Engineer: What surface does the binder cover?

Analyst: A mostly helical patch on a DnaB helicase-like protein from Morganellaceae, formed by two stretches of the chain and their adjoining loops. The binder is a nanobody. All structures and binding effects here are computed predictions, with no experimental measurement behind them.

Engineer: The target sequence is: MNVYDLEMAVISGLLSGGATPDAYDVLAILPDEAFSSVHLRRVYGEIKKQALSSAIIDPFFIADAMGEERGILANLLELAKTPVWRANLKGYAEKVMRYWRVRQVTDLINRYQQELCSDF

The starting nanobody is: QVQLVETGGGLVQAGGSLRLSCAASGSTAGILTVGWFRQAPGKEREFVATIFWKVDYTYYADSVKGRFTISRDNGKNMVYLQMHSLKPEDTAIYYCAAIAREEGRRGRAYIYWGQGTQVTVSS

Folding the sequences together gives this model.
């Protein structure tokens, strides 16, 4: 399962499961920046806003909040229909978090190495 | 069961400050978030701010961002809403609310409400 599949599993699990205790555990640990997909990051941000302000996670309200872009509601409904195989929602979120942390460390190492090479 | 009691409401002049307190009791181990909502006369209850019980993550409604600060003291089971630069449109009954897992309903989160405290901002 690649990083995008993990990010999709988190979003799918939130949309299909709704505002459950496990959903709030995910929201507590997984920042928006952990999503490498720009689209999934934007969807996650609206899920978080709705869950924290209204205690619901509803694809119709999320699509409305995301604006009038063609196909947003259809995309969210397809994500909500996607079965999450015996998924521990928190487990997927933890793996997404780990990949993000690796990316952050890799980026830092690359910037430092680049600075050292620039001094030469 | 989670019980919530709000204190600290009152009358304040526009531009003033006020601090609300919410005392949580009962089955507090299951609390996920504690937050504040408000309801002005003739309007729907609206979200103000929330904080996660176990991490320092906060979230604010756009109308109060930068003016209100939510914080917690888990040792005392307290959540606070510090309000600055108050406006007449902030006049409302302020409710503390907790989202918590309930024993015997492991797949569900439930919202518990306090009884509210009145905040009146005079012009």
């Amino acid at each position: 399962m690649n990083v995008y599949d993990l990010e999709m599993a988190v979003i799918s699990g939130l949309l299909s499961g709704g505002a459950t205790p496990d959903a709030y555990d995910v929201l507590a640990i997984l920042p928006d920046e952990a999503f490498s997909s720009v689209h999934l990051r934007r969807v996650y941000g609206e899920i978080k806003k709705q869950a924290l302000s209204s205690a619901i996670i509803d694809p119709f309200f999320i699509a409305d909040a995301m604006g009038e872009e063609r196909g947003i509601l259809a995309n969210l409904l397809e994500l909500a229909k996607t079965p999450v195989w015996r998924a521990n929602l928190k487990g997927y979120a933890e793996k997404v978090m780990r990949y993000w942390r690796v990316r952050q460390v890799t980026d830092l190492i690359n910037r430092y190495q680049q600075e050292l090479c620039s001094d030469f | 069961q989670v019980q919530l009691v709000e204190t600290g409401g009152g009358l304040v002049q526009a531009g003033g400050s006020l601090r609300l307190s919410c005392a949580a009791s009962g089955s507090t181990a299951g609390i996920l978030t504690v937050g504040w909502f408000r309801q002005a006369p003739g309007k729907e209850r609206e979200f103000v701010a929330t904080i996660f019980w176990k991490v320092d993550y906060t979230y604010y409604a756009d109308s109060v961002k930068g003016r209100f600060t939510i914080s917690r003291d888990n040792g005392k089971n307290m959540v606070y809403l510090q309000m600055h630069s108050l406006k007449p449109e902030d006049t409302a009954i302020y409710y503390c609310a907790a989202i918590a897992r309930e024993e015997g309903r492991r797949g569900r989160a439930y919202i518990y409400w306090g009884q509210g405290t009145q905040v009146t901002v005079s012009s």

I number each chain sequentially, without an antibody scheme. Where do they meet?

Analyst: The binder's CDR1 and CDR3 loops reach target Y24, with CDR3 also touching P21 and A55. CDR2 covers target L27, A28, K48, K49 and L52, while framework residues F37 and F47 rest on target S53. Each round is compared with the template, the best design so far.

Engineer: What does I111F in CDR3 do?

Analyst: It gives a better predicted binder. Isoleucine touches only target A55, whereas phenylalanine lies across S53, S54 and A55. A broad ring probably covers these small residues more fully. F111 joins the template.

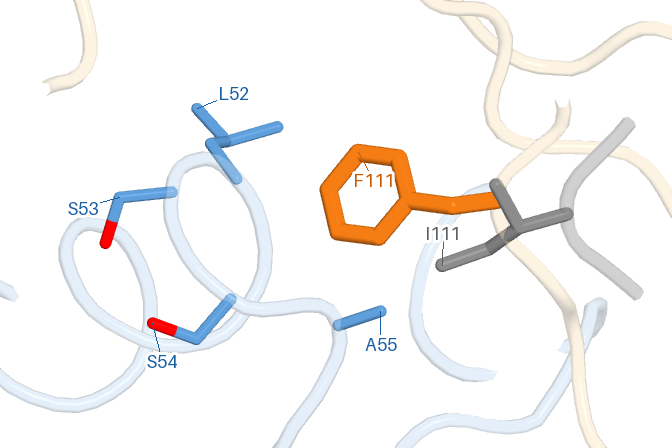
I111F beside target L52, S53, S54 and A55, with the old side chain gray, the new one orange and target residues blue. Only one of the repeated predictions is pictured each time, with dashes for its possible hydrogen bonds; only those that persist from model to model count as bonds in the text.

Engineer: And I99L, also in CDR3?

Analyst: That comes out behind in the prediction. Isoleucine contacts target Y24 and L52, but leucine keeps only Y24. The two are equally large and hydrophobic, so the position of the branch seems to matter. I99 stays.

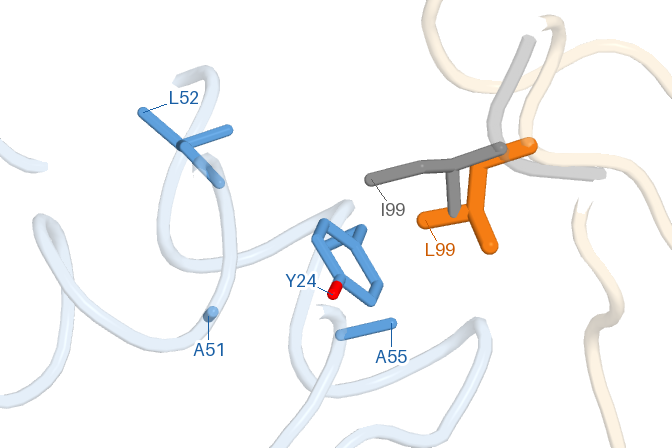
I99L near target Y24, A51, L52 and A55.

Engineer: How does V55T in CDR2 fare?

Analyst: It is predicted to bind more tightly, and is kept. Valine only grazes target A28; threonine sits against it and hydrogen-bonds to its backbone. Binder K54 also gains a salt bridge to target D25, and binder F47 reaches target L52, although binder F52 and Y59 lose target Y24 and K49 respectively. The new polar contacts plausibly outweigh those losses.

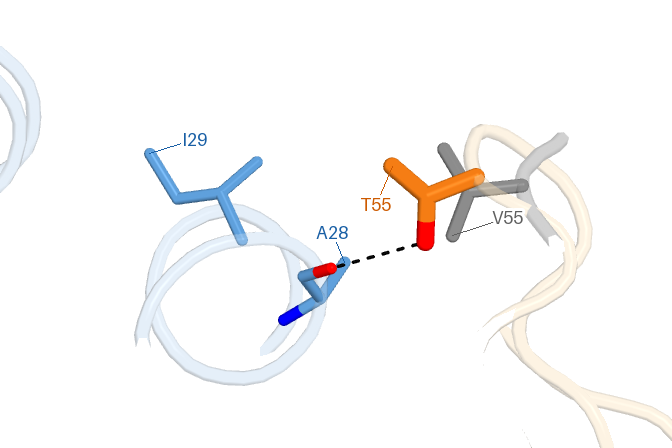
V55T beside target A28 and I29.

Engineer: What about T33F in CDR1?

Analyst: It is a far poorer predicted binder, so T33 remains. Threonine just brushes target Y24 and L52, and the phenylalanine variant has no reliable placement on the target. There may be too little room for a ring.

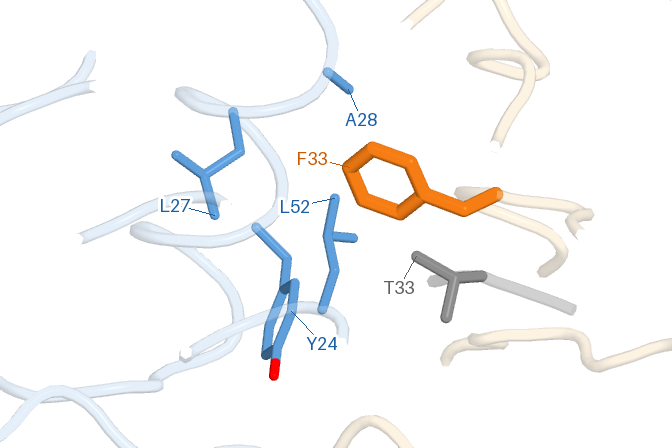
T33F near target Y24, L27, A28 and L52.

Engineer: Suppose Y59R in CDR2 comes with I99M, R108L and F111M in CDR3?

Analyst: The combination falls far behind in the prediction and is dropped. In the template, Y59 lies against target K48 and L52, I99 and F111 provide their packing, and R108 skims target A19 and P21. The variant's position is uncertain. Arginine beside a target lysine could be unfavorable, but no substitution can be singled out.

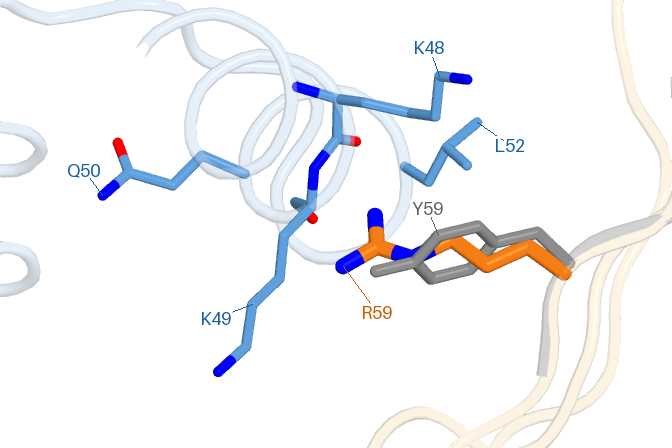
Y59R laid onto the earlier design's pose, near target K48, K49, Q50 and L52.

Engineer: And F52K, T55S and Y57S in CDR2, together with I99L?

Analyst: That variant is predicted to bind far more weakly, and the template stands. It replaces the F52 ring on target L27, A28 and L52, the threonine bonded to A28, and the tyrosine bonded to K48. No dependable complex emerges. I99L is already unfavorable alone, and a charge on that nonpolar patch may add to the cost.

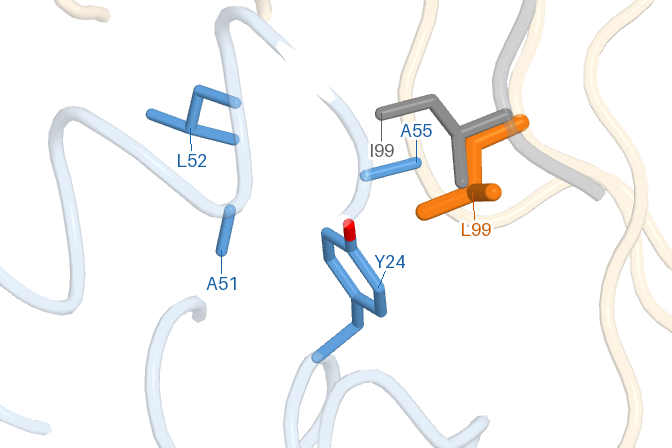
I99L laid onto the earlier design's pose, near target Y24, A51, L52 and A55.

Engineer: What happens with G30N in CDR1, Y57S in CDR2, and R101W and R108S in CDR3?

Analyst: This set comes out ahead in the prediction and becomes the template. Binder position 57 trades packing and a hydrogen bond with target K48 for a hydrogen bond to the A28 backbone. Tryptophan covers target T20 as well as the P21 that arginine touches, and a flat ring generally suits proline. Neither N30 nor S108 makes a lasting contact.

Elsewhere, binder T33 settles on target Y24 and I99 reaches target A55, while binder T55 loses its bond and packing with A28, and A109 leaves Y24. The credit belongs to the whole set.

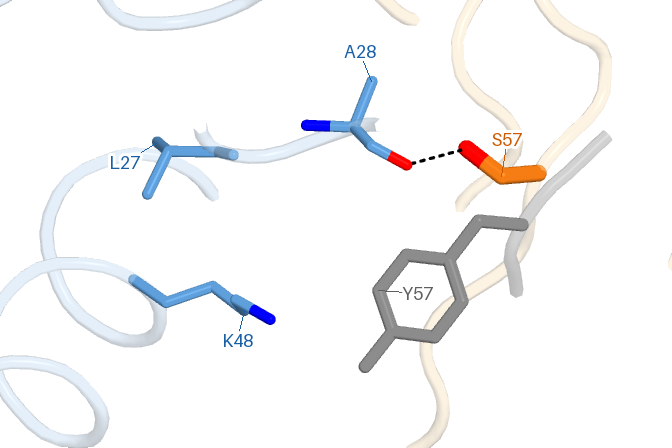
Y57S beside target L27, A28 and K48.

Engineer: How about F52I alone?

Analyst: It is a poorer predicted binder, so F52 stays. Isoleucine still touches target L27, A28 and L52, and binder T55 and S57 now lean on A28. However, binder F47 and I99 lose target L52, and binder K54 comes near the like-charged target K90. The ring may help hold its neighbors in place.

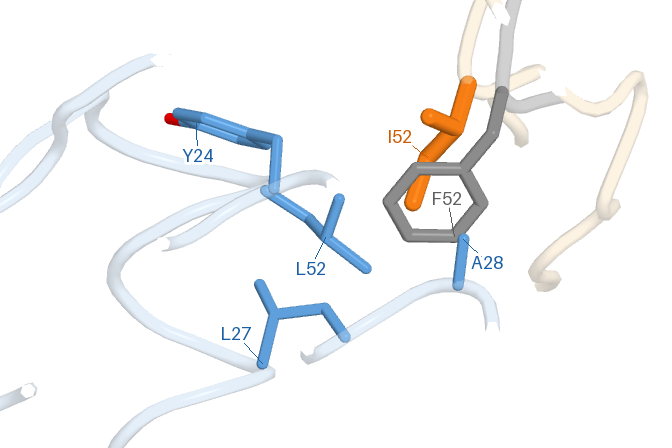
F52I among target Y24, L27, A28 and L52.

Engineer: What does L32D do in CDR1?

Analyst: Predicted binding is far weaker, and L32 is retained. Leucine rests on target P21 and Y24; with aspartate, the binder finds no convincing placement. Burying a charge against those rings would probably be costly.

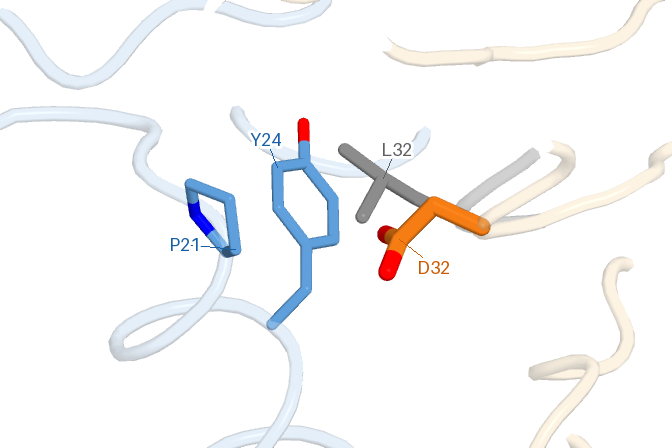
L32D laid onto the earlier design's pose, near target P21 and Y24.

Engineer: And next door, T33R?

Analyst: It lands far behind in the prediction and is discarded. Threonine now packs against target Y24, and the arginine variant's placement is unresolved. Phenylalanine and arginine differ chemically but are both large, which suggests a size limit.

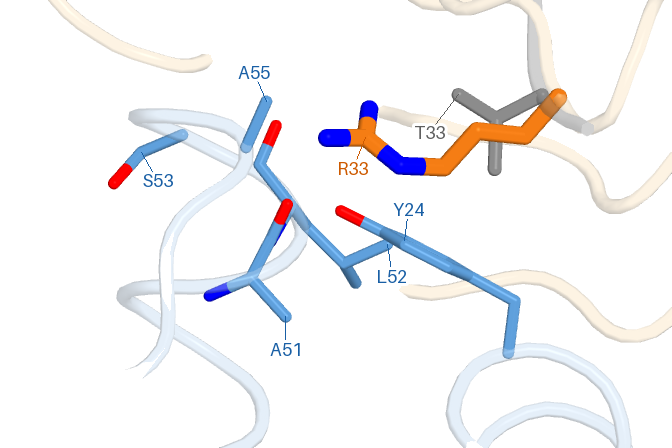
T33R laid onto the earlier design's pose, near target Y24, A51, L52, S53 and A55.

Engineer: What if L32F, F52Q, I99F and F111L are combined across the loops?

Analyst: They make a far poorer predicted binder, leaving the template unchanged. All the original side chains pack against the target, together spanning P21, Y24, L27, A28 and L52 through A55. Without a trustworthy model of this complex, added bulk at 32 and 99 cannot be separated from lost rings at 52 and 111.

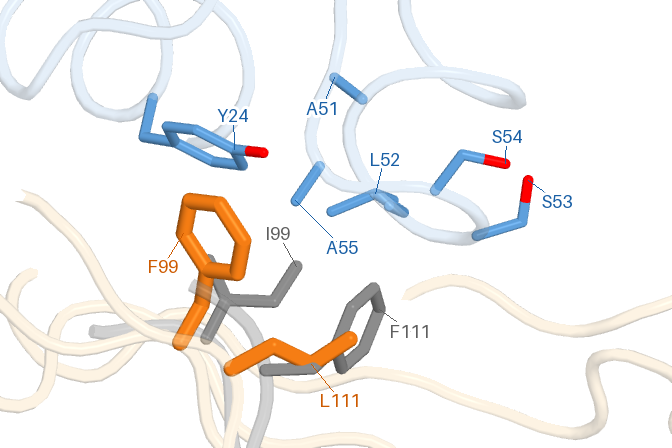
I99F and F111L laid onto the earlier design's pose, near target Y24, A51, L52, S53, S54 and A55.

Engineer: And F52R, K54R and Y59P in CDR2, with W101T in CDR3?

Analyst: The variant is expected to bind far more weakly and is not kept. It removes rings from target L27, A28, L52, K48, T20 and P21, and alters the salt-bridge partner of target D25. Its placement is doubtful. Lost packing or proline's backbone constraint could each contribute.

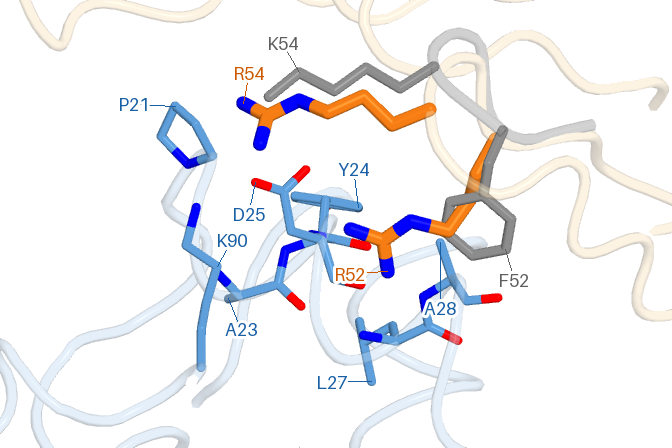
F52R and K54R laid onto the earlier design's pose, near target P21, A23, Y24, D25, L27, A28 and K90.

Engineer: What about reverting with T55V?

Analyst: It comes out level in the prediction, and T55 stays. Threonine now only grazes target A28 and I29, and valine grazes A28. With the earlier hydrogen bond already gone, the hydroxyl apparently has little to offer. A substitution's value can depend on its neighbors.

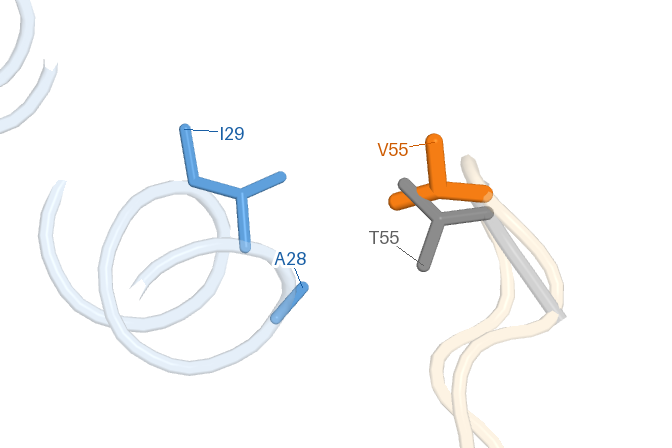
T55V beside target A28 and I29.

Engineer: How does S57N in CDR2 compare?

Analyst: Predicted binding is about the same. Both serine and asparagine hydrogen-bond to the backbone of target A28, so either seems able to fill this role. The template keeps S57.

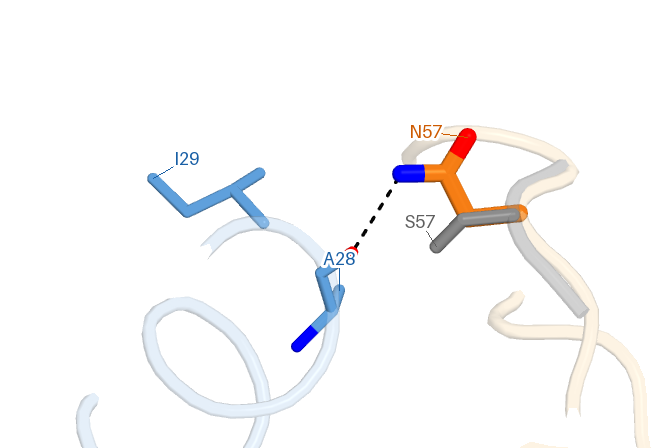
S57N beside target A28 and I29.

Engineer: And F52N?

Analyst: That is a far poorer predicted binder, so phenylalanine remains. The ring covers target L27, A28 and L52, whereas asparagine yields no credible bound arrangement. With the milder loss from isoleucine, this suggests a need for both hydrophobicity and breadth.

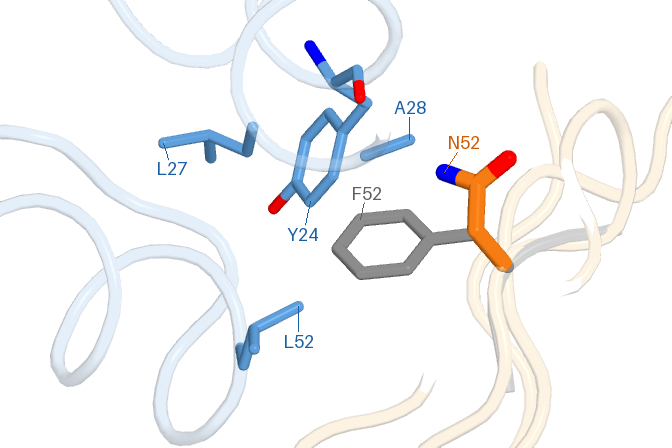
F52N laid onto the earlier design's pose, near target Y24, L27, A28 and L52.

Engineer: What does K54N in CDR2 change?

Analyst: The prediction is essentially unchanged, and K54 stays. The salt bridge to target D25 becomes a hydrogen bond, and binder T55 regains contact with target A28. A positive charge appears dispensable here.

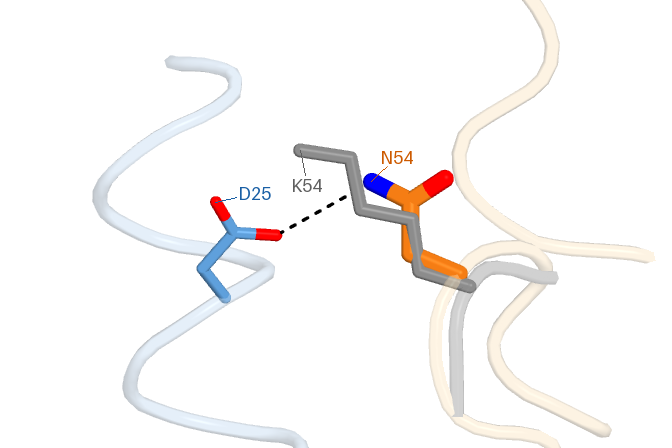
K54N beside target D25.

Engineer: And F52L, S57L and Y59L in CDR2, plus A109M in CDR3?

Analyst: They finish far behind in the prediction and are rejected. Binder position 52 keeps only target A28. L57 gives up the backbone hydrogen bond to touch target L27, K48 and L52. L59 keeps target L52 but swaps K48 for K49, and M109 reaches target Y24, where alanine only skims A19 and A55.

Meanwhile, binder L32, F37 and F47 lose target P21, S53 and L52 respectively. The new hydrophobic contacts seem not to repay the disturbed fit, though no single cause is isolated.

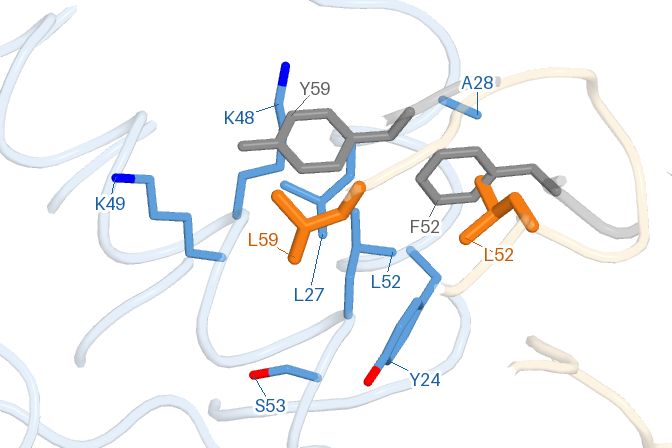
F52L and Y59L near target Y24, L27, A28, K48, K49, L52 and S53.

Engineer: Which design is best overall?

Analyst: The one carrying G30N, V55T, Y57S, R101W, R108S and I111F. It is a far better predicted binder than the start, with a confidently modelled interface.

Its sequence is: QVQLVETGGGLVQAGGSLRLSCAASGSTANILTVGWFRQAPGKEREFVATIFWKTDSTYYADSVKGRFTISRDNGKNMVYLQMHSLKPEDTAIYYCAAIAWEEGRRGSAYFYWGQGTQVTVSS

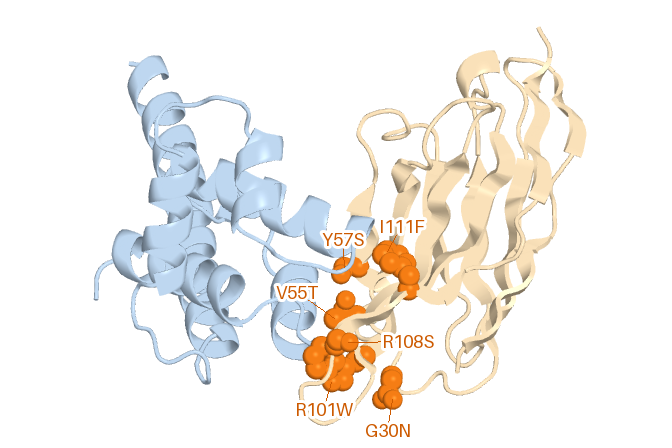
The whole final complex, with the target pale blue, the binder pale orange and side chains that differ from the start as orange spheres.

Engineer: So what does this target want from a binder?

Analyst: The predictions favor closely fitted nonpolar side chains: binder F52 over target L27, A28 and L52; I99 against target Y24, L52 and A55; L32 on target P21 and Y24; and F111 across target S53 to A55. Binder F37, F47, T50 and Y59 complete the packing around target L52 and S53. W101 covers target T20 and P21, though its individual benefit is unresolved.

Polar contacts allow more choice: serine or asparagine at binder 57 for the target A28 backbone, and lysine or asparagine at binder 54 for target D25. The predictions argue against bulk at binder 33, a negative charge at 32, a smaller or polar side chain at 52, and even the change to leucine at 99.